The target is a bacterial macro domain-containing protein, and the sequence used here may be just one domain of it.

Target sequence: MFSMKIIEYKQGNLLKENTEALVNAVNCVGVMGKGIALQFKQAFPENFKQYKKACGAKKVQPGQMFTTSTDKLFPKYIINFPTKRHWRGKSKIEDIESGLKALVESVKQFDIKFIAVPPLGCGNGGLNWAQVKSMIVNAFVELPDIQVVIFEPGDSPVEDRTKSLPKNQR

The site spans two loop segments, Val29 to Lys34 and His86 to Arg88, and a helical stretch that includes Lys41, Phe48, Lys49, Lys52, Lys53, Gly56 and Ala57. The binder is a 77-residue minibinder that faces it with helix 2 and helix 3.

Starting design: QVNEEILEILRRLRNFRGDGDSETYSDFLEEMLVELEELEDSGNYTDEEMDFAERLEEMVFRLRQRALRREVEEDEQ

The predicted pose of the binder on its target:
Amino acid sequence: MFSMKIIEYKQGNLLKENTEALVNAVNCVGVMGKGIALQFKQAFPENFKQYKKACGAKKVQPGQMFTTSTDKLFPKYIINFPTKRHWRGKSKIEDIESGLKALVESVKQFDIKFIAVPPLGCGNGGLNWAQVKSMIVNAFVELPDIQVVIFEPGDSPVEDRTKSLPKNQR
Amino acid sequence: QVNEEILEILRRLRNFRGDGDSETYSDFLEEMLVELEELEDSGNYTDEEMDFAERLEEMVFRLRQRALRREVEEDEQ
């Protein structure tokens, strides 16, 4: 029986997916201060504690994944993907490229069959989504038995969530 | 002239006694970094105030990384 690769594209909140693994875009310095990163900190506080400790030991670097396990089946894994070297810095396309290779290796290592991937480095990181999207799709080419949900940026600019009030209409 | 909100951050930095979150100085400093970013993003500063806030943020960031490194080393003992 052959399994088939399934790639789905979604917008909205990656944290609501019932996948085996959720990918979290992180920096290398141990801050999850706003946006989706803050939501990950709030939803998975043990993941944040481990990530912060690893950053303090300088064990979170571009081109490597920092993966934690949960006590749940969905998600069983949080894969922290370094997309920025500094928390207020910009993303570098080469760090996304090397990170995607390491992500694929982590998927193999943990035998992950269902994964949700955010728009790596494309919000505050400043990278072009069309380019990054192509890189993500190409990285998963070698994994024939996987379901991937790729979250795209919305039609609006990525919102910088620093306790802003809800927007009015339009 | 320095924004009143920046002055309050300076007061909290000067007066830190380990209150608030139970765990660490690095957690406190992280909170200060987030508040500084929010103030900087508000757009209510002169060029001089912005320069000061950016330099303060860099100082707080370096202090936070040092505190975090020290705390990790203590955990490993």

Nothing here is measured: all structures and outcomes are computed predictions. Each trial edits the binder and is compared with the current lead, initially the starting design.

## Trial 1

Glu37→Arg/Glu40→Lys/Gln65→Met is expected to give a much weaker binder. In the lead, both helix 2 glutamates form salt bridges with the target's Arg88, Glu37 also pairs with its Lys34, and Gln65 hydrogen-bonds to its Val29 backbone. The variant has no reliable placement, plausibly because positive side chains now face positive partners.

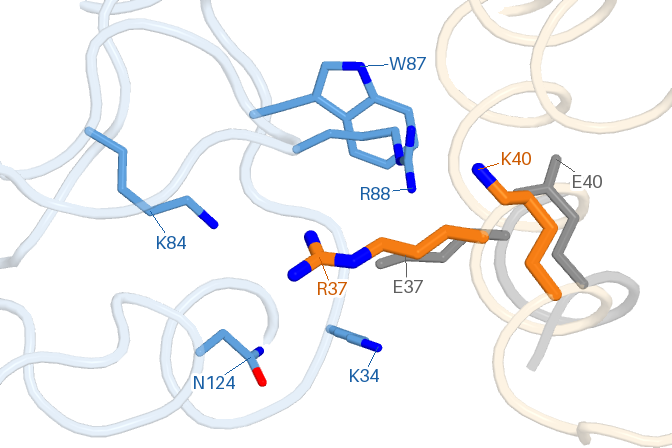
Glu37→Arg/Glu40→Lys near target Lys34, Trp87 and Arg88, with old side chains gray, new ones orange and target residues blue. Only one of the repeated predictions is pictured each time, with dashes for its possible hydrogen bonds; some don't hold up in repeat predictions, and the text doesn't count them.

## Trial 2

With Glu57→Asp/Gln65→Thr/Leu68→Ile, a weaker binder is expected. On helix 3, Asp57 keeps the salt bridge to target Arg88 but stops packing against it and Trp87. Thr65 loses the backbone hydrogen bond, and Ile68 touches target Lys52 but no longer Gly56. Reduced reach may be the common problem.

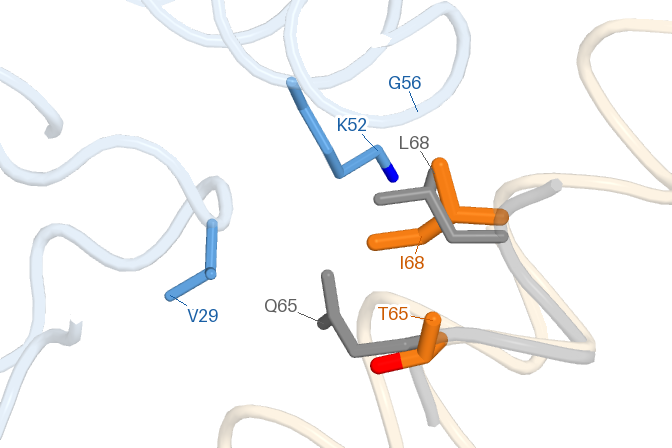
Leu68→Ile/Gln65→Thr beside target Val29, Lys52 and Gly56.

## Trial 3

Gly20→Lys/Glu37→Ala/Arg64→Asn leaves predicted binding about the same, so the lead stays. Loop position 20 has no lasting target contact either way. Ala37 retains only packing on target Trp87, and Asn64 loses the hydrogen bonds to the target's Val29 and Gly30 backbone. The binder's Glu30 gains one to the Met32 backbone, perhaps compensating.

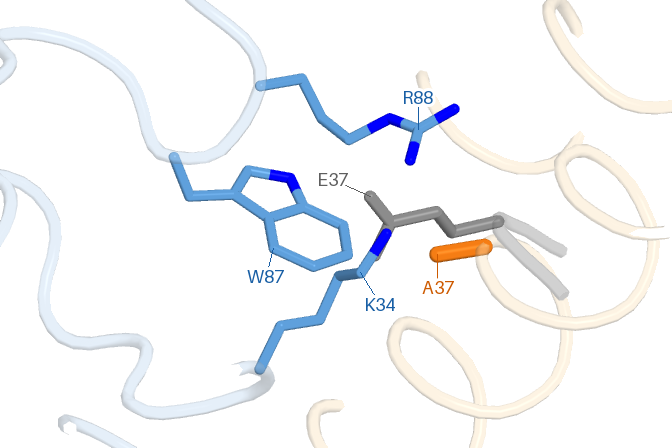
Glu37→Ala with target Lys34, Trp87 and Arg88.

## Trial 4

The variant Glu37→Leu/Glu40→Ala/Leu68→Gly is expected to be a far weaker binder, and the model cannot place it confidently. It removes helix 2's acidic partners for target Arg88 and the leucine resting on target Lys52 and Gly56. Glycine also tends to destabilize helices, so several causes are possible.

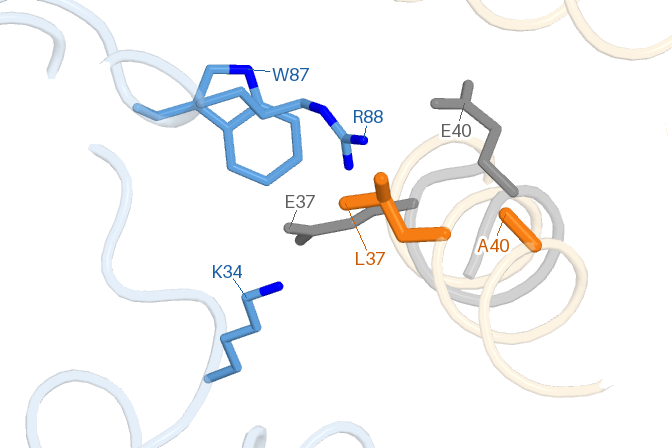
Glu37→Leu/Glu40→Ala laid onto the earlier design's pose, near target Lys34, Trp87 and Arg88.

## Trial 5

Asp27→Ser/Val34→Asn makes for an expected weaker binder. Asp27 forms a salt bridge with target Lys52, which the short, neutral serine only grazes. The binder's position 34, also on helix 2, lightly brushes target Gly33 before and after. The binder shifts, possibly because its hold on Lys52 loosens.

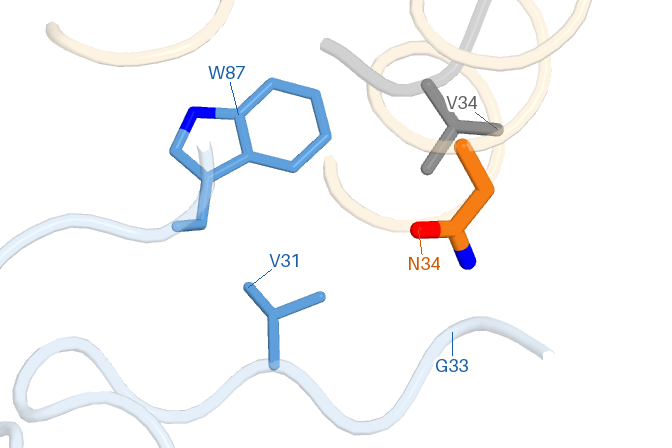
Val34→Asn near target Val31, Gly33 and Trp87.

## Trial 6

For Asp27→Ser/Leu68→Tyr, the prediction is a much weaker binder. No dependable pose emerges. Both original residues contact target Lys52, and the steeper drop than in trial 5, which shares Ser27, suggests that tyrosine fits poorly in the leucine's place.

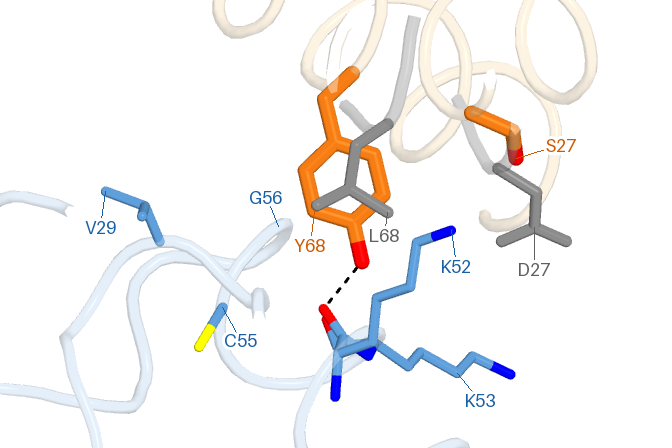
Leu68→Tyr/Asp27→Ser with target Val29, Lys52, Lys53 and Gly56.

## Trial 7

Asp27→Ile/Glu40→Ser/Glu57→His is expected to bind far more weakly. The edits remove acids that pair with target Lys52 and Arg88, and the binder's position becomes uncertain. Lost charge pairing at both ends of the site is a likely cause, though no single edit can be blamed.

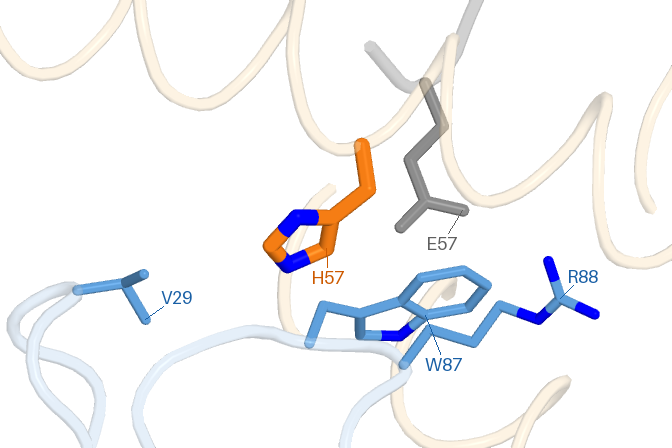
Glu57→His beside target Val29, Trp87 and Arg88.

## Trial 8

After Phe61→Leu/Leu68→His, a much weaker binder is expected. In the lead, Phe61 on helix 3 nestles against target Val29, His86 and Trp87. Leucine lacks its broad aromatic face, and histidine puts a polar ring where Leu68 packs. Either could explain why the model finds no convincing arrangement.

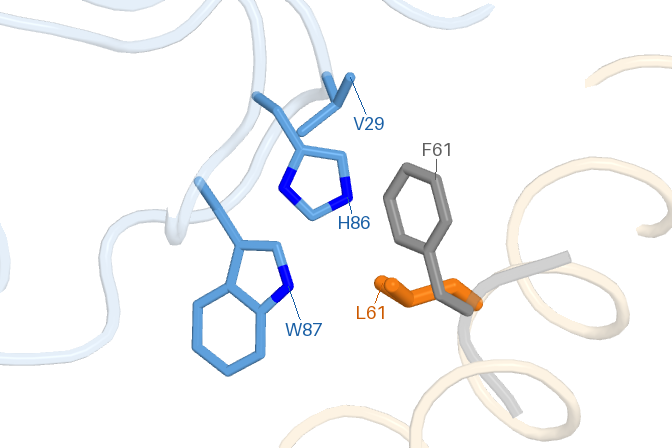
Phe61→Leu laid onto the earlier design's pose, with target Val29, His86 and Trp87.

## Trial 9

Leu33→Tyr/Arg69→His/Asp75→Gln is expected to be a weaker binder. Tyr33 on helix 2 adds target Val31 to the leucine's contact with Trp87. On helix 3, His69 turns a faint contact into a hydrogen bond to the target's Gly56 backbone and packing on Lys58, while position 75 still only skims Lys53. However, the binder's Glu37 loses target Arg88. Extra contacts need not improve a design.

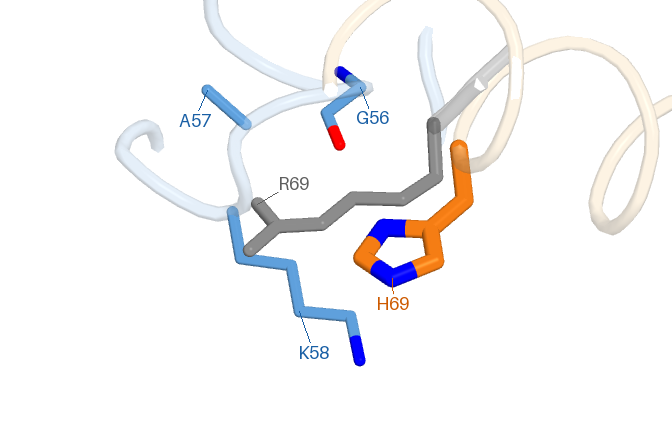
Arg69→His near target Gly56, Ala57 and Lys58.

## Trial 10

Asp41→Gln/Val72→Tyr yields a binder expected to be much weaker. Gln41 on helix 2 gives up the salt bridge to target Lys34. Tyr72 keeps the valine's packing on target Lys53 and Ala57 but loses Gly56, and the binder's Ser26 lets go of Lys52. The ring may be too bulky to lie close to the target helix.

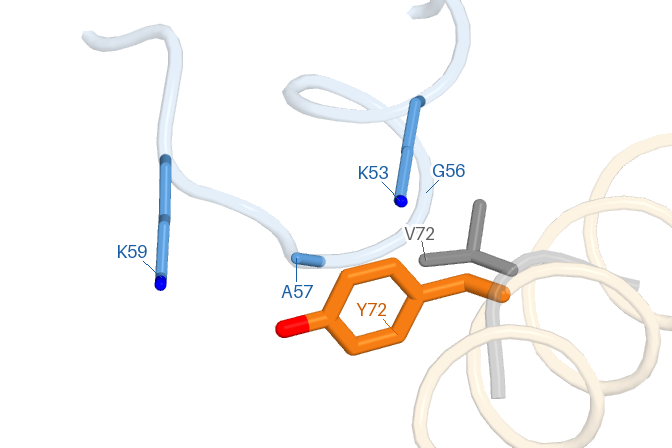
Val72→Tyr against target Lys53, Gly56 and Ala57.

## Trial 11

With Leu33→Val/Arg64→Lys, expected binding is far weaker, and no pose is trustworthy. Valine may be too short to reach target Trp87, and lysine cannot reproduce arginine's hydrogen-bonding geometry at the target backbone. Trial 3 tolerates losing Arg64, which casts some suspicion on the valine.

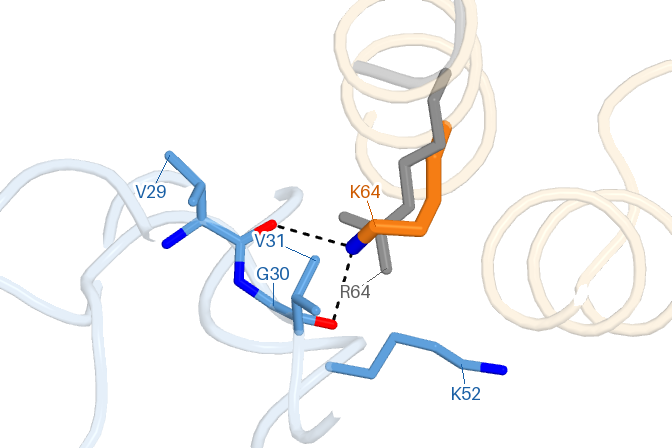
Arg64→Lys near target Val29, Gly30 and Val31.

## Trial 12

Glu38→Asp/Arg69→Gln is expected to be neither a stronger nor a weaker binder, and is not kept. Asp38 on helix 2 gains a salt bridge to target Lys34, where the glutamate has no stable contact. Position 69 remains marginal, near target Gly56. The contacts do not explain why the new bridge brings no net gain.

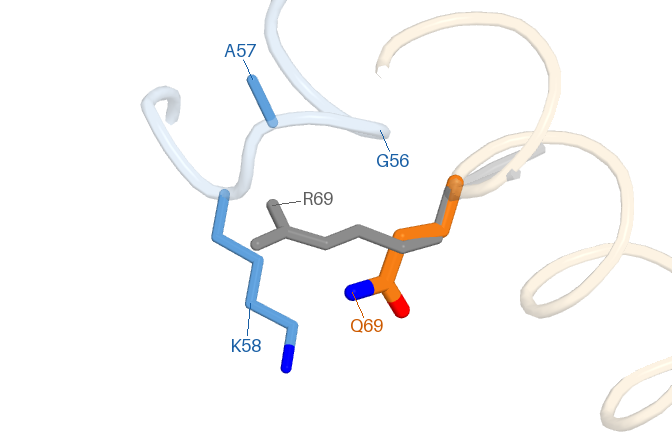
Arg69→Gln beside target Gly56, Ala57 and Lys58.

## Trial 13

Asp27→Asn/Glu37→Met is expected to be a stronger binder and becomes the current lead. Asn27 holds target Lys52 by a hydrogen bond instead of a salt bridge. Met37 gives up its salt bridges but lies across target Val31, Gly33, Lys34 and Trp87, a partly nonpolar surface that may suit a flexible hydrophobic chain. The binder shifts, and its Glu30 picks up target Phe48 and Lys52. The credit cannot be divided between the edits.

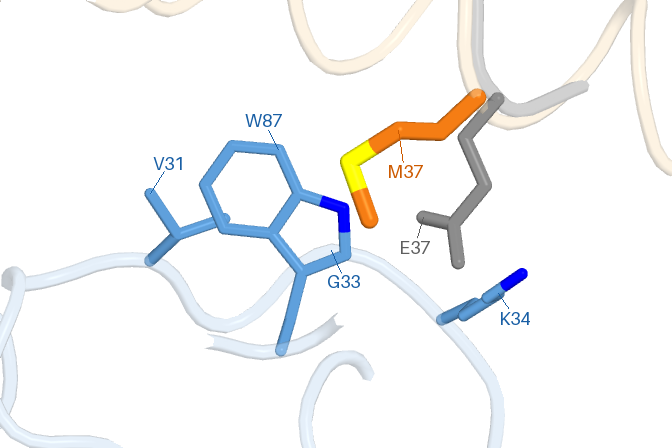
Glu37→Met with target Val31, Gly33, Lys34 and Trp87, the old binder laid onto the new pose.

## Trial 14

From Glu38→Asp/Glu71→Tyr, a stronger binder is expected, and both edits are carried forward. Position 38 only brushes the target before and after. Tyr71 on helix 3 still packs on target Lys53 but loses the salt bridge, and the binder's Arg64 moves near the like-charged Lys52. These contacts offer no clear reason for the gain.

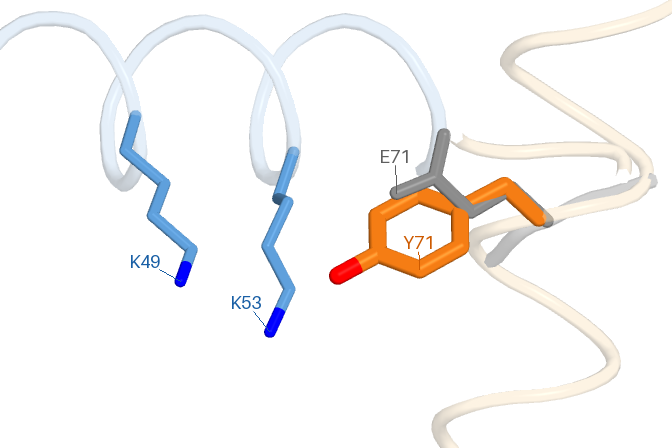
Glu71→Tyr near target Lys49 and Lys53.

## Trial 15

Glu23→Asp/Leu39→Ile/Tyr71→Met gives an expected stronger binder, which takes over as the current lead. Where Glu23 on helix 2 hardly reaches target Lys49, Asp23 packs on it, forms salt bridges with Lys49 and Lys52, and adds a backbone hydrogen bond to Lys52. Met71 extends packing from target Lys53 to Lys49 and Lys52, while position 39 stays off the interface. The likely benefit is matching both parts of lysine, the charged tip and the hydrocarbon stem.

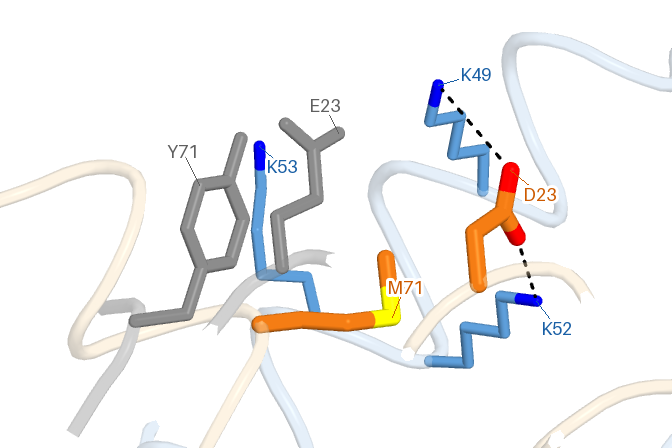
Tyr71→Met/Glu23→Asp among target Lys49, Lys52 and Lys53.

## Trial 16

Met37→Ala/Leu68→Ile makes little difference to expected binding, and the lead stands. Ala37 keeps target Trp87 and trades Lys34 for Arg88, while Ile68 packs on Lys52 as leucine does. As in trial 3, position 37 seems able to manage with a small side chain.

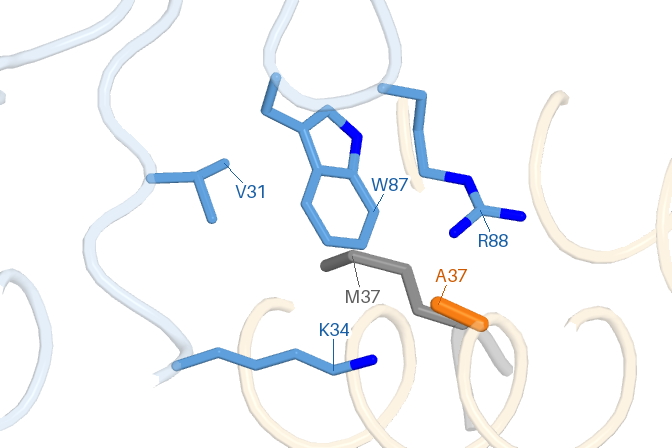
Met37→Ala with target Val31, Lys34, Trp87 and Arg88.

## Trial 17

Leu33→Phe/Leu68→Ile is expected to be a much weaker binder. Phe33 adds target Val31 to its Trp87 contact, and Ile68 stays on Lys52. Elsewhere, the binder's Glu30 loses target Phe48, and its Phe61 loses target His86. Since trial 16 tolerates Ile68, the ring at 33 is the likelier cause, perhaps by displacing its neighbors.

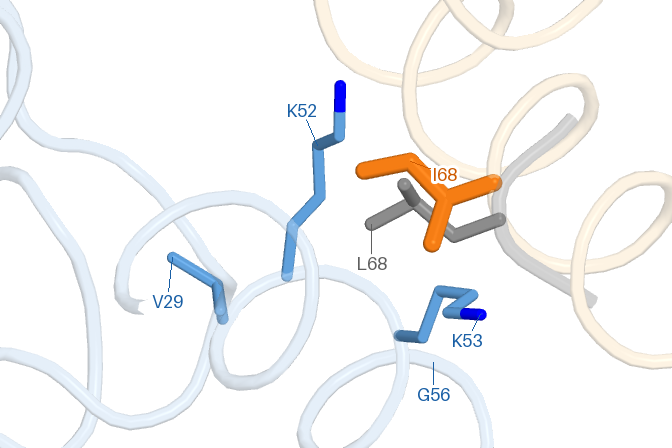
Leu68→Ile beside target Val29, Lys52, Lys53 and Gly56.

## Trial 18

For Glu30→Arg/Glu40→Asp, a far weaker binder is expected, with no reliable placement. In the lead, Glu30 on helix 2 packs on target Val31 and Phe48, hydrogen-bonds to the Met32 backbone and pairs with Lys41. Arginine reverses that charge, and the shorter Asp40 may fall short of target Arg88.

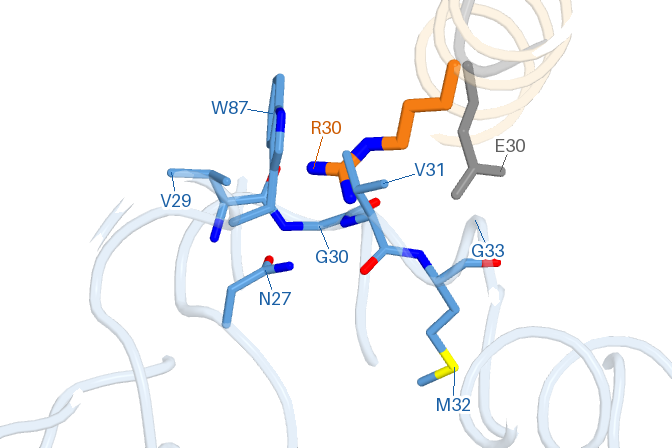
Glu30→Arg laid onto the earlier design's pose, near target Val31, Met32 and Gly33.

## What this target wants

The best design comes from trial 15 and carries Glu23→Asp/Asp27→Asn/Glu37→Met/Glu38→Asp/Leu39→Ile/Glu71→Met. It is expected to be a much stronger binder than the start, and its interface is confidently predicted.

Final design: QVNEEILEILRRLRNFRGDGDSDTYSNFLEEMLVELMDIEDSGNYTDEEMDFAERLEEMVFRLRQRALRRMVEEDEQ

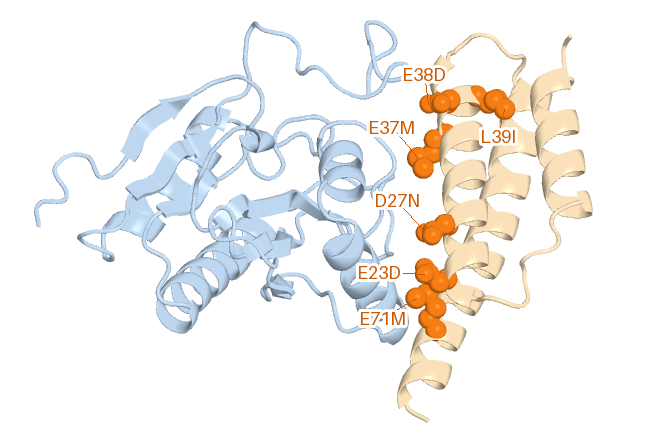
The whole final complex, with the target pale blue, the binder pale orange and side chains that differ from the start as orange spheres.

The predictions favor acids facing the target's positive charges: binder Asp23 at Lys49 and Lys52, Glu30 at Lys41, Asp38 and Asp41 at Lys34, Glu40 and Glu57 at Arg88, and Asp75 at Lys53. The binder's Ser26 and Asn27 add neutral hydrogen bonds to target Lys52.

They also favor closely fitted nonpolar packing. The binder's Leu33 and aromatic Phe61 meet target Trp87, as does position 37, where methionine or alanine serves. Its Leu68, Met71 and Val72 cover the target helix from Lys49 to Ala57.

The predictions argue against positive charge at binder positions 30, 37 and 40, rings at 33, 68 and 72, and replacing Glu40, since every variant without it is expected to be much weaker. Because edits always come in groups, these preferences for individual positions remain inferences.